Biochemist: The target is the transcriptional repressor PaaX-like central Cas2-like domain-containing protein from the Parcubacteria group, with this sequence: MSIVTEILEELWEIKLSYKGVPTRALFISVPWEDAKSYKSTLYRMHKKGFVHKETNGWKITKSGKEYLSKQKKLFIQFDSPFTKSSPKNLLLMFDVPEERNSERQWLRFHLKRFNYYMIQKSVWVGPSPLPSKFKSYLKELKLDRCIKIFKLAKPYKVN

The starting design is a 64-residue minibinder: DELEKGAKRLLKILRENADEGFEDSNGKINSIAEVIKPVIEAADSEEERAFWERALKEVEAEQQ

Predicted starting complex, target first:
Amino acid sequence: MSIVTEILEELWEIKLSYKGVPTRALFISVPWEDAKSYKSTLYRMHKKGFVHKETNGWKITKSGKEYLSKQKKLFIQFDSPFTKSSPKNLLLMFDVPEERNSERQWLRFHLKRFNYYMIQKSVWVGPSPLPSKFKSYLKELKLDRCIKIFKLAKPYKVN
Amino acid sequence: DELEKGAKRLLKILRENADEGFEDSNGKINSIAEVIKPVIEAADSEEERAFWERALKEVEAEQQ
């Protein structure tokens, strides 16, 4: 889990706000040798709009909550149901916007894990069918609208 | 160039499968053009887009 995700999770899970003060103000006071790394990370997160600096500490924004929720969903991984001998008869193309790069990398990770062969950056060929749970999760992530799939009668042979 | 190699590889796949057709979520299609159109939409560079647009025109001319 990244430092960004840890900070956002702590800022979001504040149920122990004493008089409305976020506990993340107290998080910054942890061991001083880590403080520089946390301070620079918080500054980058502020520039991205994930956190807001207040008089008594940092507060997670709506944008930060959305980012954290997405990162937690992208920790979910699916096992491959395929083998090396599975016929590569599914042509898969995706167009994931640049601002959704983490989702694109999650998708590419699974395509590699499923023994898909990259023809070019966004065009892959691999075994079928994609697992139902994986396809359902693509819909949950709203990646299904970025993906086009074509089944081939003649499987691709990697030379 | 990797773009040209990948593009030629994809076109070969499409031509080898064109007479039996392709199957998407809406059913069976026999058009290479319909497979190339999403590739144009996904292009990251003007060079890649221009290559696929030329390929699309060639395929459409062949199909009339």

Structural biologist: All the structures and binding outcomes here are computed predictions, and none has been measured.

Biochemist: What does L10->I, in the binder's first helix, do?

Structural biologist: It is predicted to impair binding, so the starting design remains the baseline. Leucine rests against the target's L91 and V123, whereas the isoleucine candidate cannot be placed reliably on the target. The two side chains are equal in size, so shape probably matters: isoleucine branches closer to the backbone and may fit this hydrophobic patch less well.

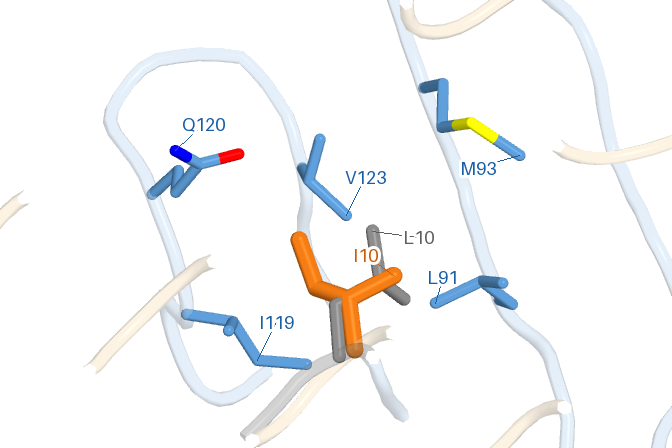
L10->I near target L91, M93, I119, Q120 and V123, with the old side chain gray, the new one orange and the target's residues blue. Dashes in these pictures mark polar contacts in a single prediction; the text counts only contacts that most of the models share.

Biochemist: How about E41->V in the second helix?

Structural biologist: Predicted binding is about the same, and the mutation is not kept. Glutamate only grazes target D95, while valine settles against it. Binder D24 gains a salt bridge to target K148, but binder A42, D44 and E48 lose interactions with target D95, K121 and Q120, respectively. The gains and losses may cancel.

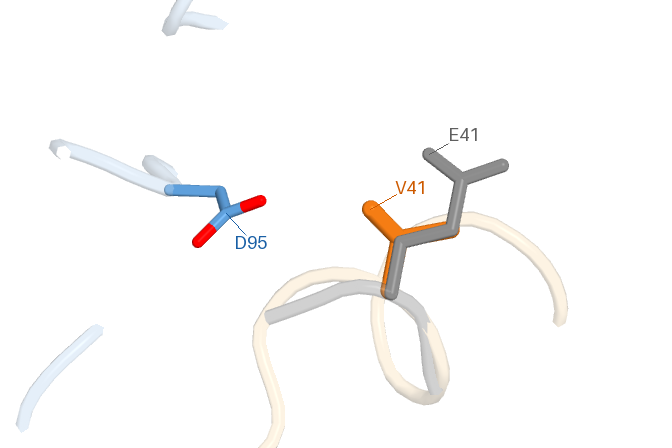
E41->V beside the target's D95.

Biochemist: And G6->S in the first helix?

Structural biologist: The modelled interface hardly changes, so glycine stays. It brushes target I119, and serine brushes both I119 and Q120. There seems to be room for a small side chain, but little for it to grip.

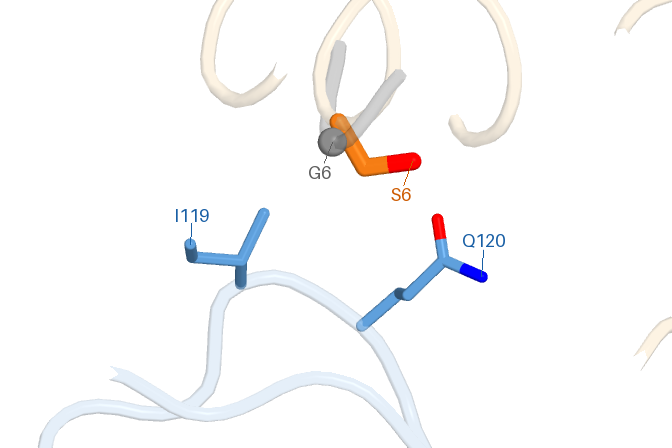
G6->S with target I119 and Q120.

Biochemist: What happens with E48->A in the third helix?

Structural biologist: The modelled interaction holds steady, and the baseline stands. Alanine gives up the hydrogen bond to target Q120, but binder W52 forms one instead, which may compensate. Elsewhere, binder E20 gains contact with target K154, while binder L10 and I13 lose some packing.

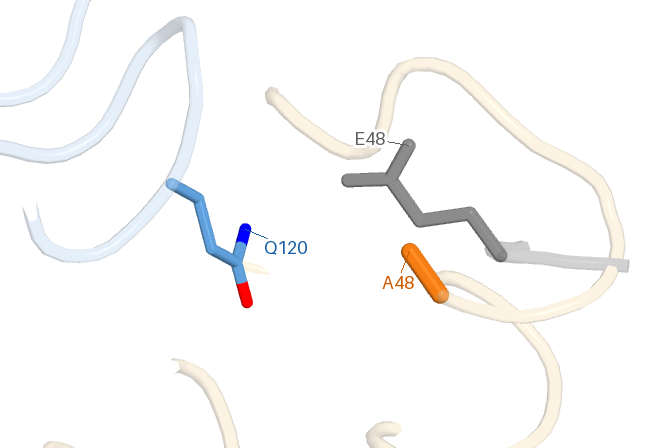
E48->A next to target Q120.

Biochemist: Back in the first helix, what about L10->Y?

Structural biologist: The modelled interface deteriorates sharply, so leucine stays. Its packing against target L91 and V123 gives way to a complex with no dependable arrangement. Tyrosine is bulkier and carries a polar hydroxyl. Taken with isoleucine, it suggests that this patch is selective for leucine's shape.

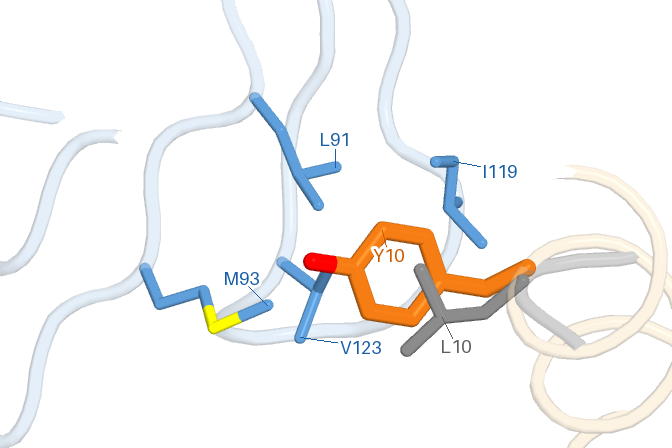
L10->Y, overlaid on the baseline's pose, with target L91, M93, I119 and V123.

Biochemist: What comes of W52->L in the third helix?

Structural biologist: It is predicted to improve binding greatly, and this candidate becomes the baseline. Both residues only skim target Q120, so direct contact does not explain the gain. Elsewhere, binder R9 now meets target I119, binder E20 forms a salt bridge with target K154, and binder N30 reaches target F150, although binder L10 loses target V123. Perhaps removing the bulky ring lets the binder settle differently.

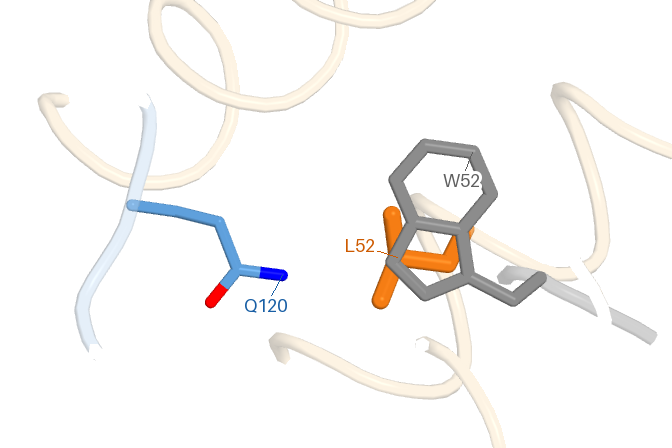
W52->L near the target's Q120.

Biochemist: How does E23->F + D24->L + V35->A fare, spanning the first strand and second helix?

Structural biologist: The modelled interaction gets much weaker, and the set is dropped. In the baseline, binder E23 pairs backbone to backbone with target K151, binder D24 lies against target F150, and binder V35 covers target M93 and F150. The candidate has no trustworthy bound position. Disturbed packing around F150 is plausible, but no single mutation can be blamed.

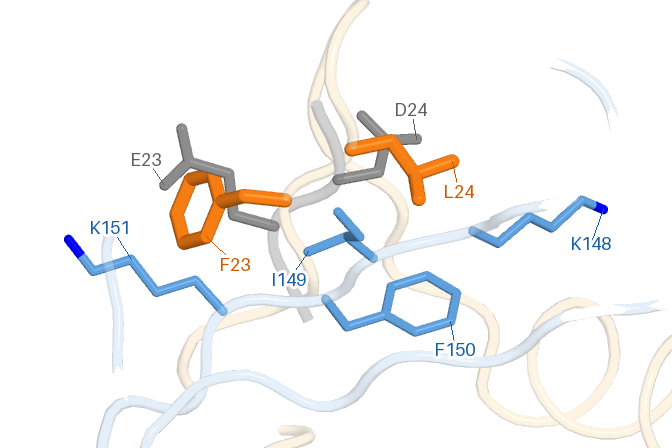
E23->F + D24->L alongside target K148, I149, F150 and K151.

Biochemist: And E20->D in the first helix?

Structural biologist: Predicted binding is essentially unchanged, so glutamate remains. Aspartate keeps both the contact with target A153 and the salt bridge to target K154. The shorter acid apparently still reaches the flexible lysine.

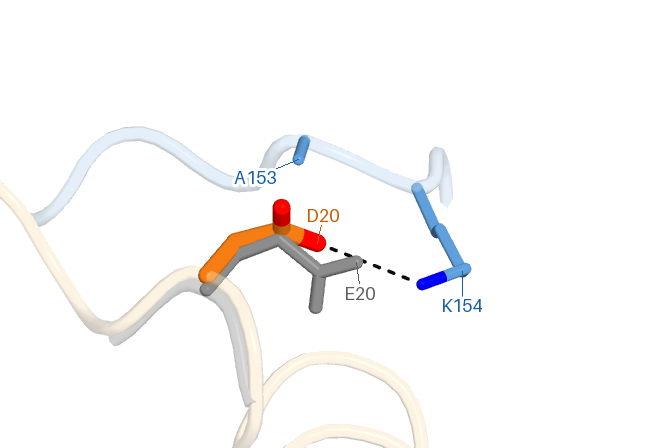
E20->D with target A153 and K154.

Biochemist: What about N17->F + E20->I + D24->E, across the first helix and first strand?

Structural biologist: Together they are predicted to impair binding severely, and none is carried forward. Binder N17 had nestled against target L152 and K154, hydrogen bonding to the backbone of A153 and K154. Binder E20 had paired with that lysine, and binder D24 had touched target F150. Now the binder's placement is uncertain. Phenylalanine and isoleucine side chains cannot supply those polar bonds, a likely cost, though the individual effects cannot be separated.

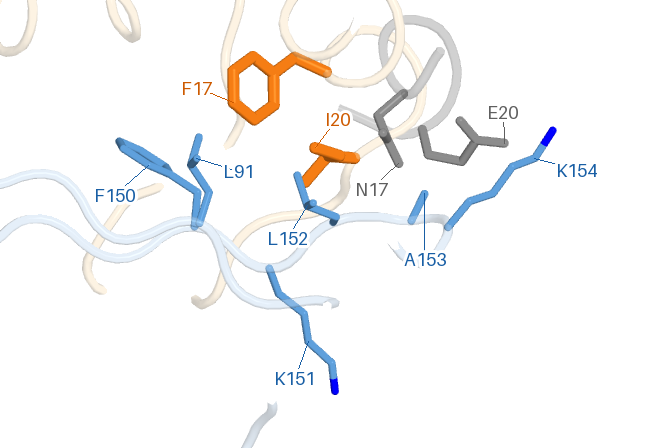
N17->F + E20->I near target L91 and the stretch from F150 to K154.

Biochemist: What does I13->L do in the first helix?

Structural biologist: It leaves the modelled interaction about as strong, and isoleucine stays. Leucine retains target L152 and Y156 while trading I119 for L91 and V125. Binder R9 adds a hydrogen bond to the backbone of target I119, and binder E23 leans on target K151, without a clear net benefit.

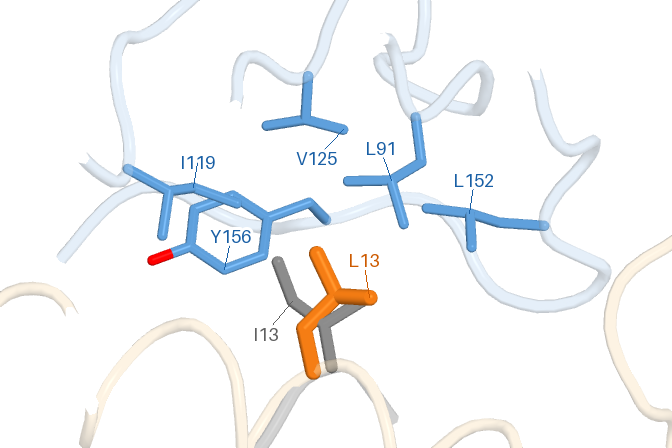
I13->L among target L91, I119, V125, L152 and Y156.

Biochemist: And I13->M at the same position?

Structural biologist: Again there is no real change in predicted binding, or in the baseline. Methionine also holds target L152 and Y156, exchanging I119 for L91. The same R9 hydrogen bond appears, and binder P38 meets target M93. This spot seems to accept several hydrophobic shapes of similar size.

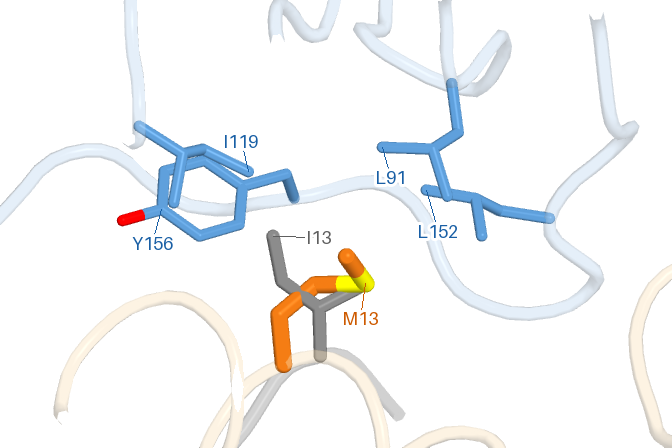
I13->M among target L91, I119, L152 and Y156.

Biochemist: How does P38->E in the second helix turn out?

Structural biologist: The modelled interface improves, making this the new baseline. Proline simply rests against target K148. Glutamate keeps that contact, adds a salt bridge to the lysine and reaches target F150. Charge pairing probably helps, and replacing proline may also steady the helix. Binder L3 gains a backbone hydrogen bond to target Q120, and binder R9 shifts from target I119 to Y156, while binder V39 and A42 lose target V123 and D95, respectively.

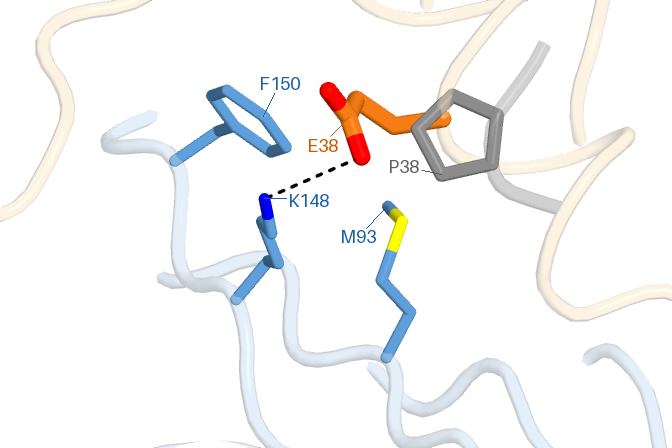
P38->E with target M93, K148 and F150.

Biochemist: What about L3->V + D44->E + E53->R, in the first helix, a loop and the third helix?

Structural biologist: The modelled interaction gets stronger, and all three join the baseline. Valine preserves the backbone hydrogen bond to target Q120, and position 53 has no lasting target contact either way. In the loop, aspartate only grazes target K121 and S122, whereas the longer glutamate lies against K121. Binder A42 gains a backbone hydrogen bond to target S122, while binder E38 loses packing against target K148 but keeps its salt bridge. The loop's added reach may help, but the credit belongs to the set.

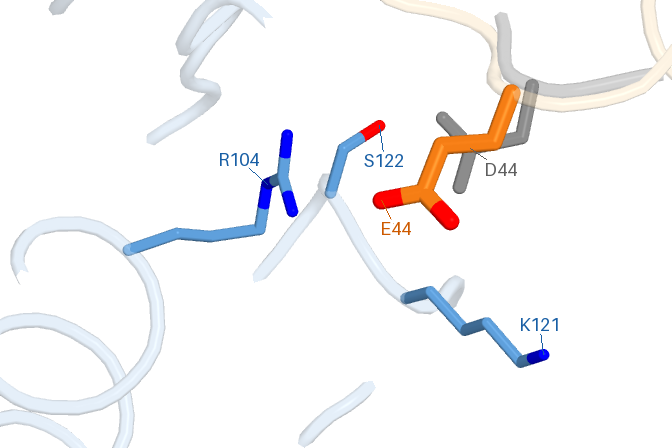
D44->E near target R104, K121 and S122.

Biochemist: What follows from E23->H in the first strand?

Structural biologist: Predicted binding stays level, so glutamate is retained. Histidine makes the same backbone-to-backbone hydrogen bond with target K151. Strand pairing uses main-chain atoms, which probably explains why this side chain can be exchanged.

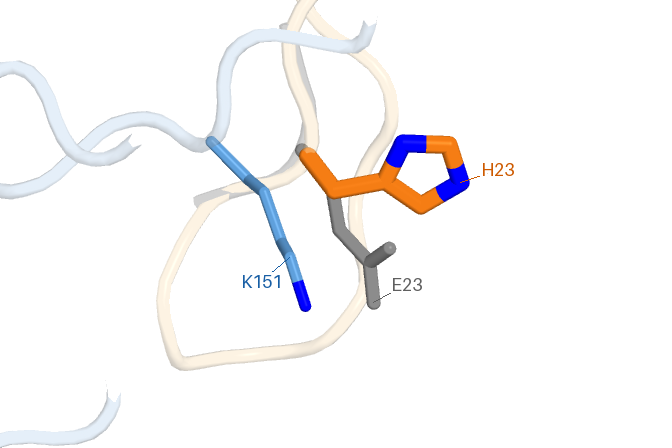
E23->H beside target K151.

Biochemist: And V39->A in the second helix?

Structural biologist: The modelled interface is about as good as before, and valine stays. Alanine still reaches target M93, so a small nonpolar group appears sufficient. A hydrogen bond to target S122 passes from binder A42 to E44, and binder L10 loses contact with target I119.

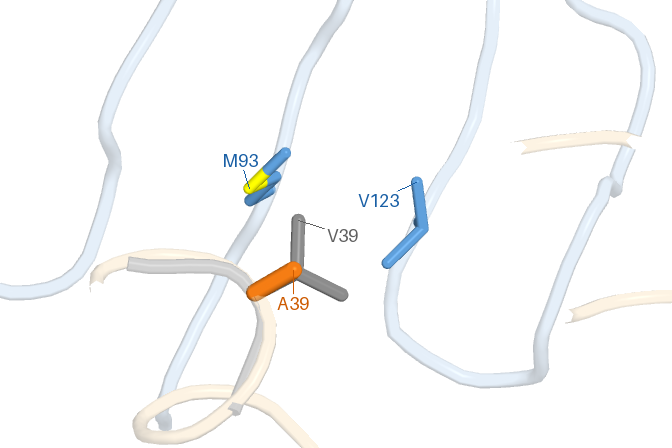
V39->A with target M93 and V123.

Biochemist: What does D24->S do in the first strand?

Structural biologist: It makes the modelled interaction far weaker, so aspartate stays. Both residues sit against target F150, and that contact does not explain the drop. Farther away, binder R9 loses its hydrogen bond and packing with target Y156, and binder L10 loses target I119. Binder I29, E38 and V39 gain packing, evidently without compensating. Aspartate may help hold the binder in a shape that seats the first helix.

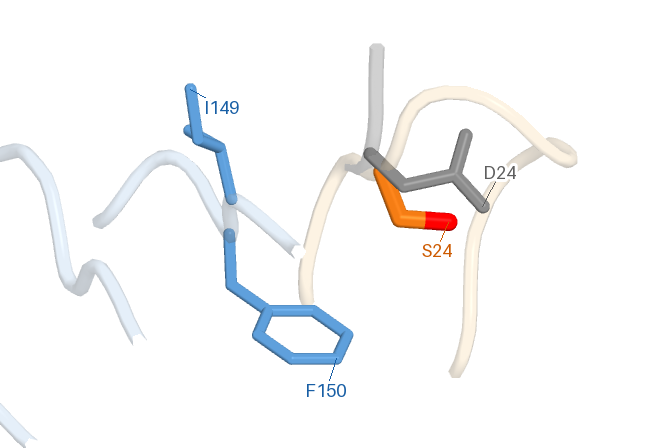
D24->S next to target I149 and F150.

Biochemist: How about N17->Y in the first helix?

Structural biologist: The modelled interface deteriorates badly, and asparagine remains. Tyrosine still contacts target L152 and K154, but its hydrogen bonds to the target backbone move from A153 and K154 to K154, P155 and Y156. Binder R9 loses its hold on target Y156, and the hydrogen bond to target Q120 passes from binder V3 to E48. The long ring may push the helix out of a position that the compact amide allows.

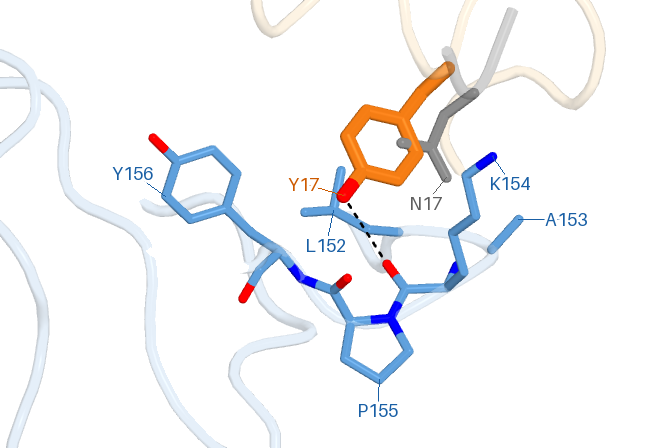
N17->Y beside target L152, A153, K154, P155 and Y156.

Biochemist: Which design comes out best overall?

Structural biologist: The one carrying L3->V + P38->E + D44->E + W52->L + E53->R, which is predicted to bind far better than the start and has a confidently modelled interface. Its sequence is: DEVEKGAKRLLKILRENADEGFEDSNGKINSIAEVIKEVIEAAESEEERAFLRRALKEVEAEQQ

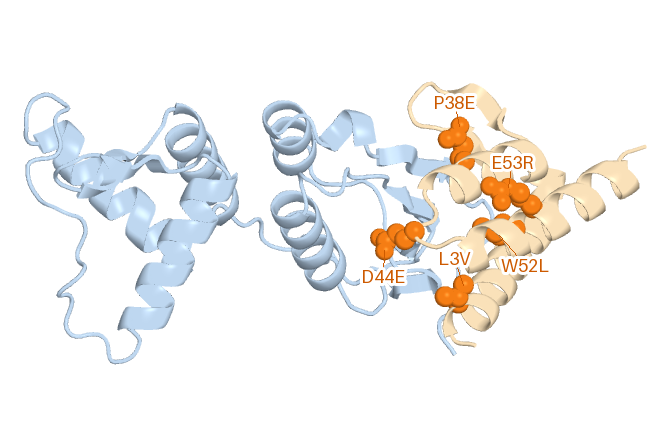
The whole final complex, with the target pale blue, the binder pale orange and the side chains that differ from the start as orange spheres.

Biochemist: So what does this target want from a binder?

Structural biologist: The predictions favor hydrophobic cover for the target's strands, bordered by polar bonds. On the binder's first helix, that means leucine at 10 against target L91, I119 and V123, and isoleucine, leucine or methionine at 13 against target L152 and Y156. They favor asparagine at 17 for bonding to the target's loop backbone, with either acid at 20 facing target K154. In the best design, binder R9 also engages target Y117 and Y156.

Binder F22, D24, N30 and V35 gather around target F150, and position 23 pairs with target K151 through its backbone, as either glutamate or histidine. The models prefer aspartate at 24 and glutamate at 38, the latter opposite target K148, while valine or alanine serves at 39. They also prefer leucine to tryptophan at 52, despite its marginal contact, and favor V3, E44 and R53 as a group.

They argue against isoleucine or tyrosine at 10, an aromatic ring at 17 and serine at 24. Every candidate that replaces binder D24 has much weaker predicted binding, although only serine isolates that position, and it shows that keeping a local contact does not guarantee keeping the rest of the modelled interface.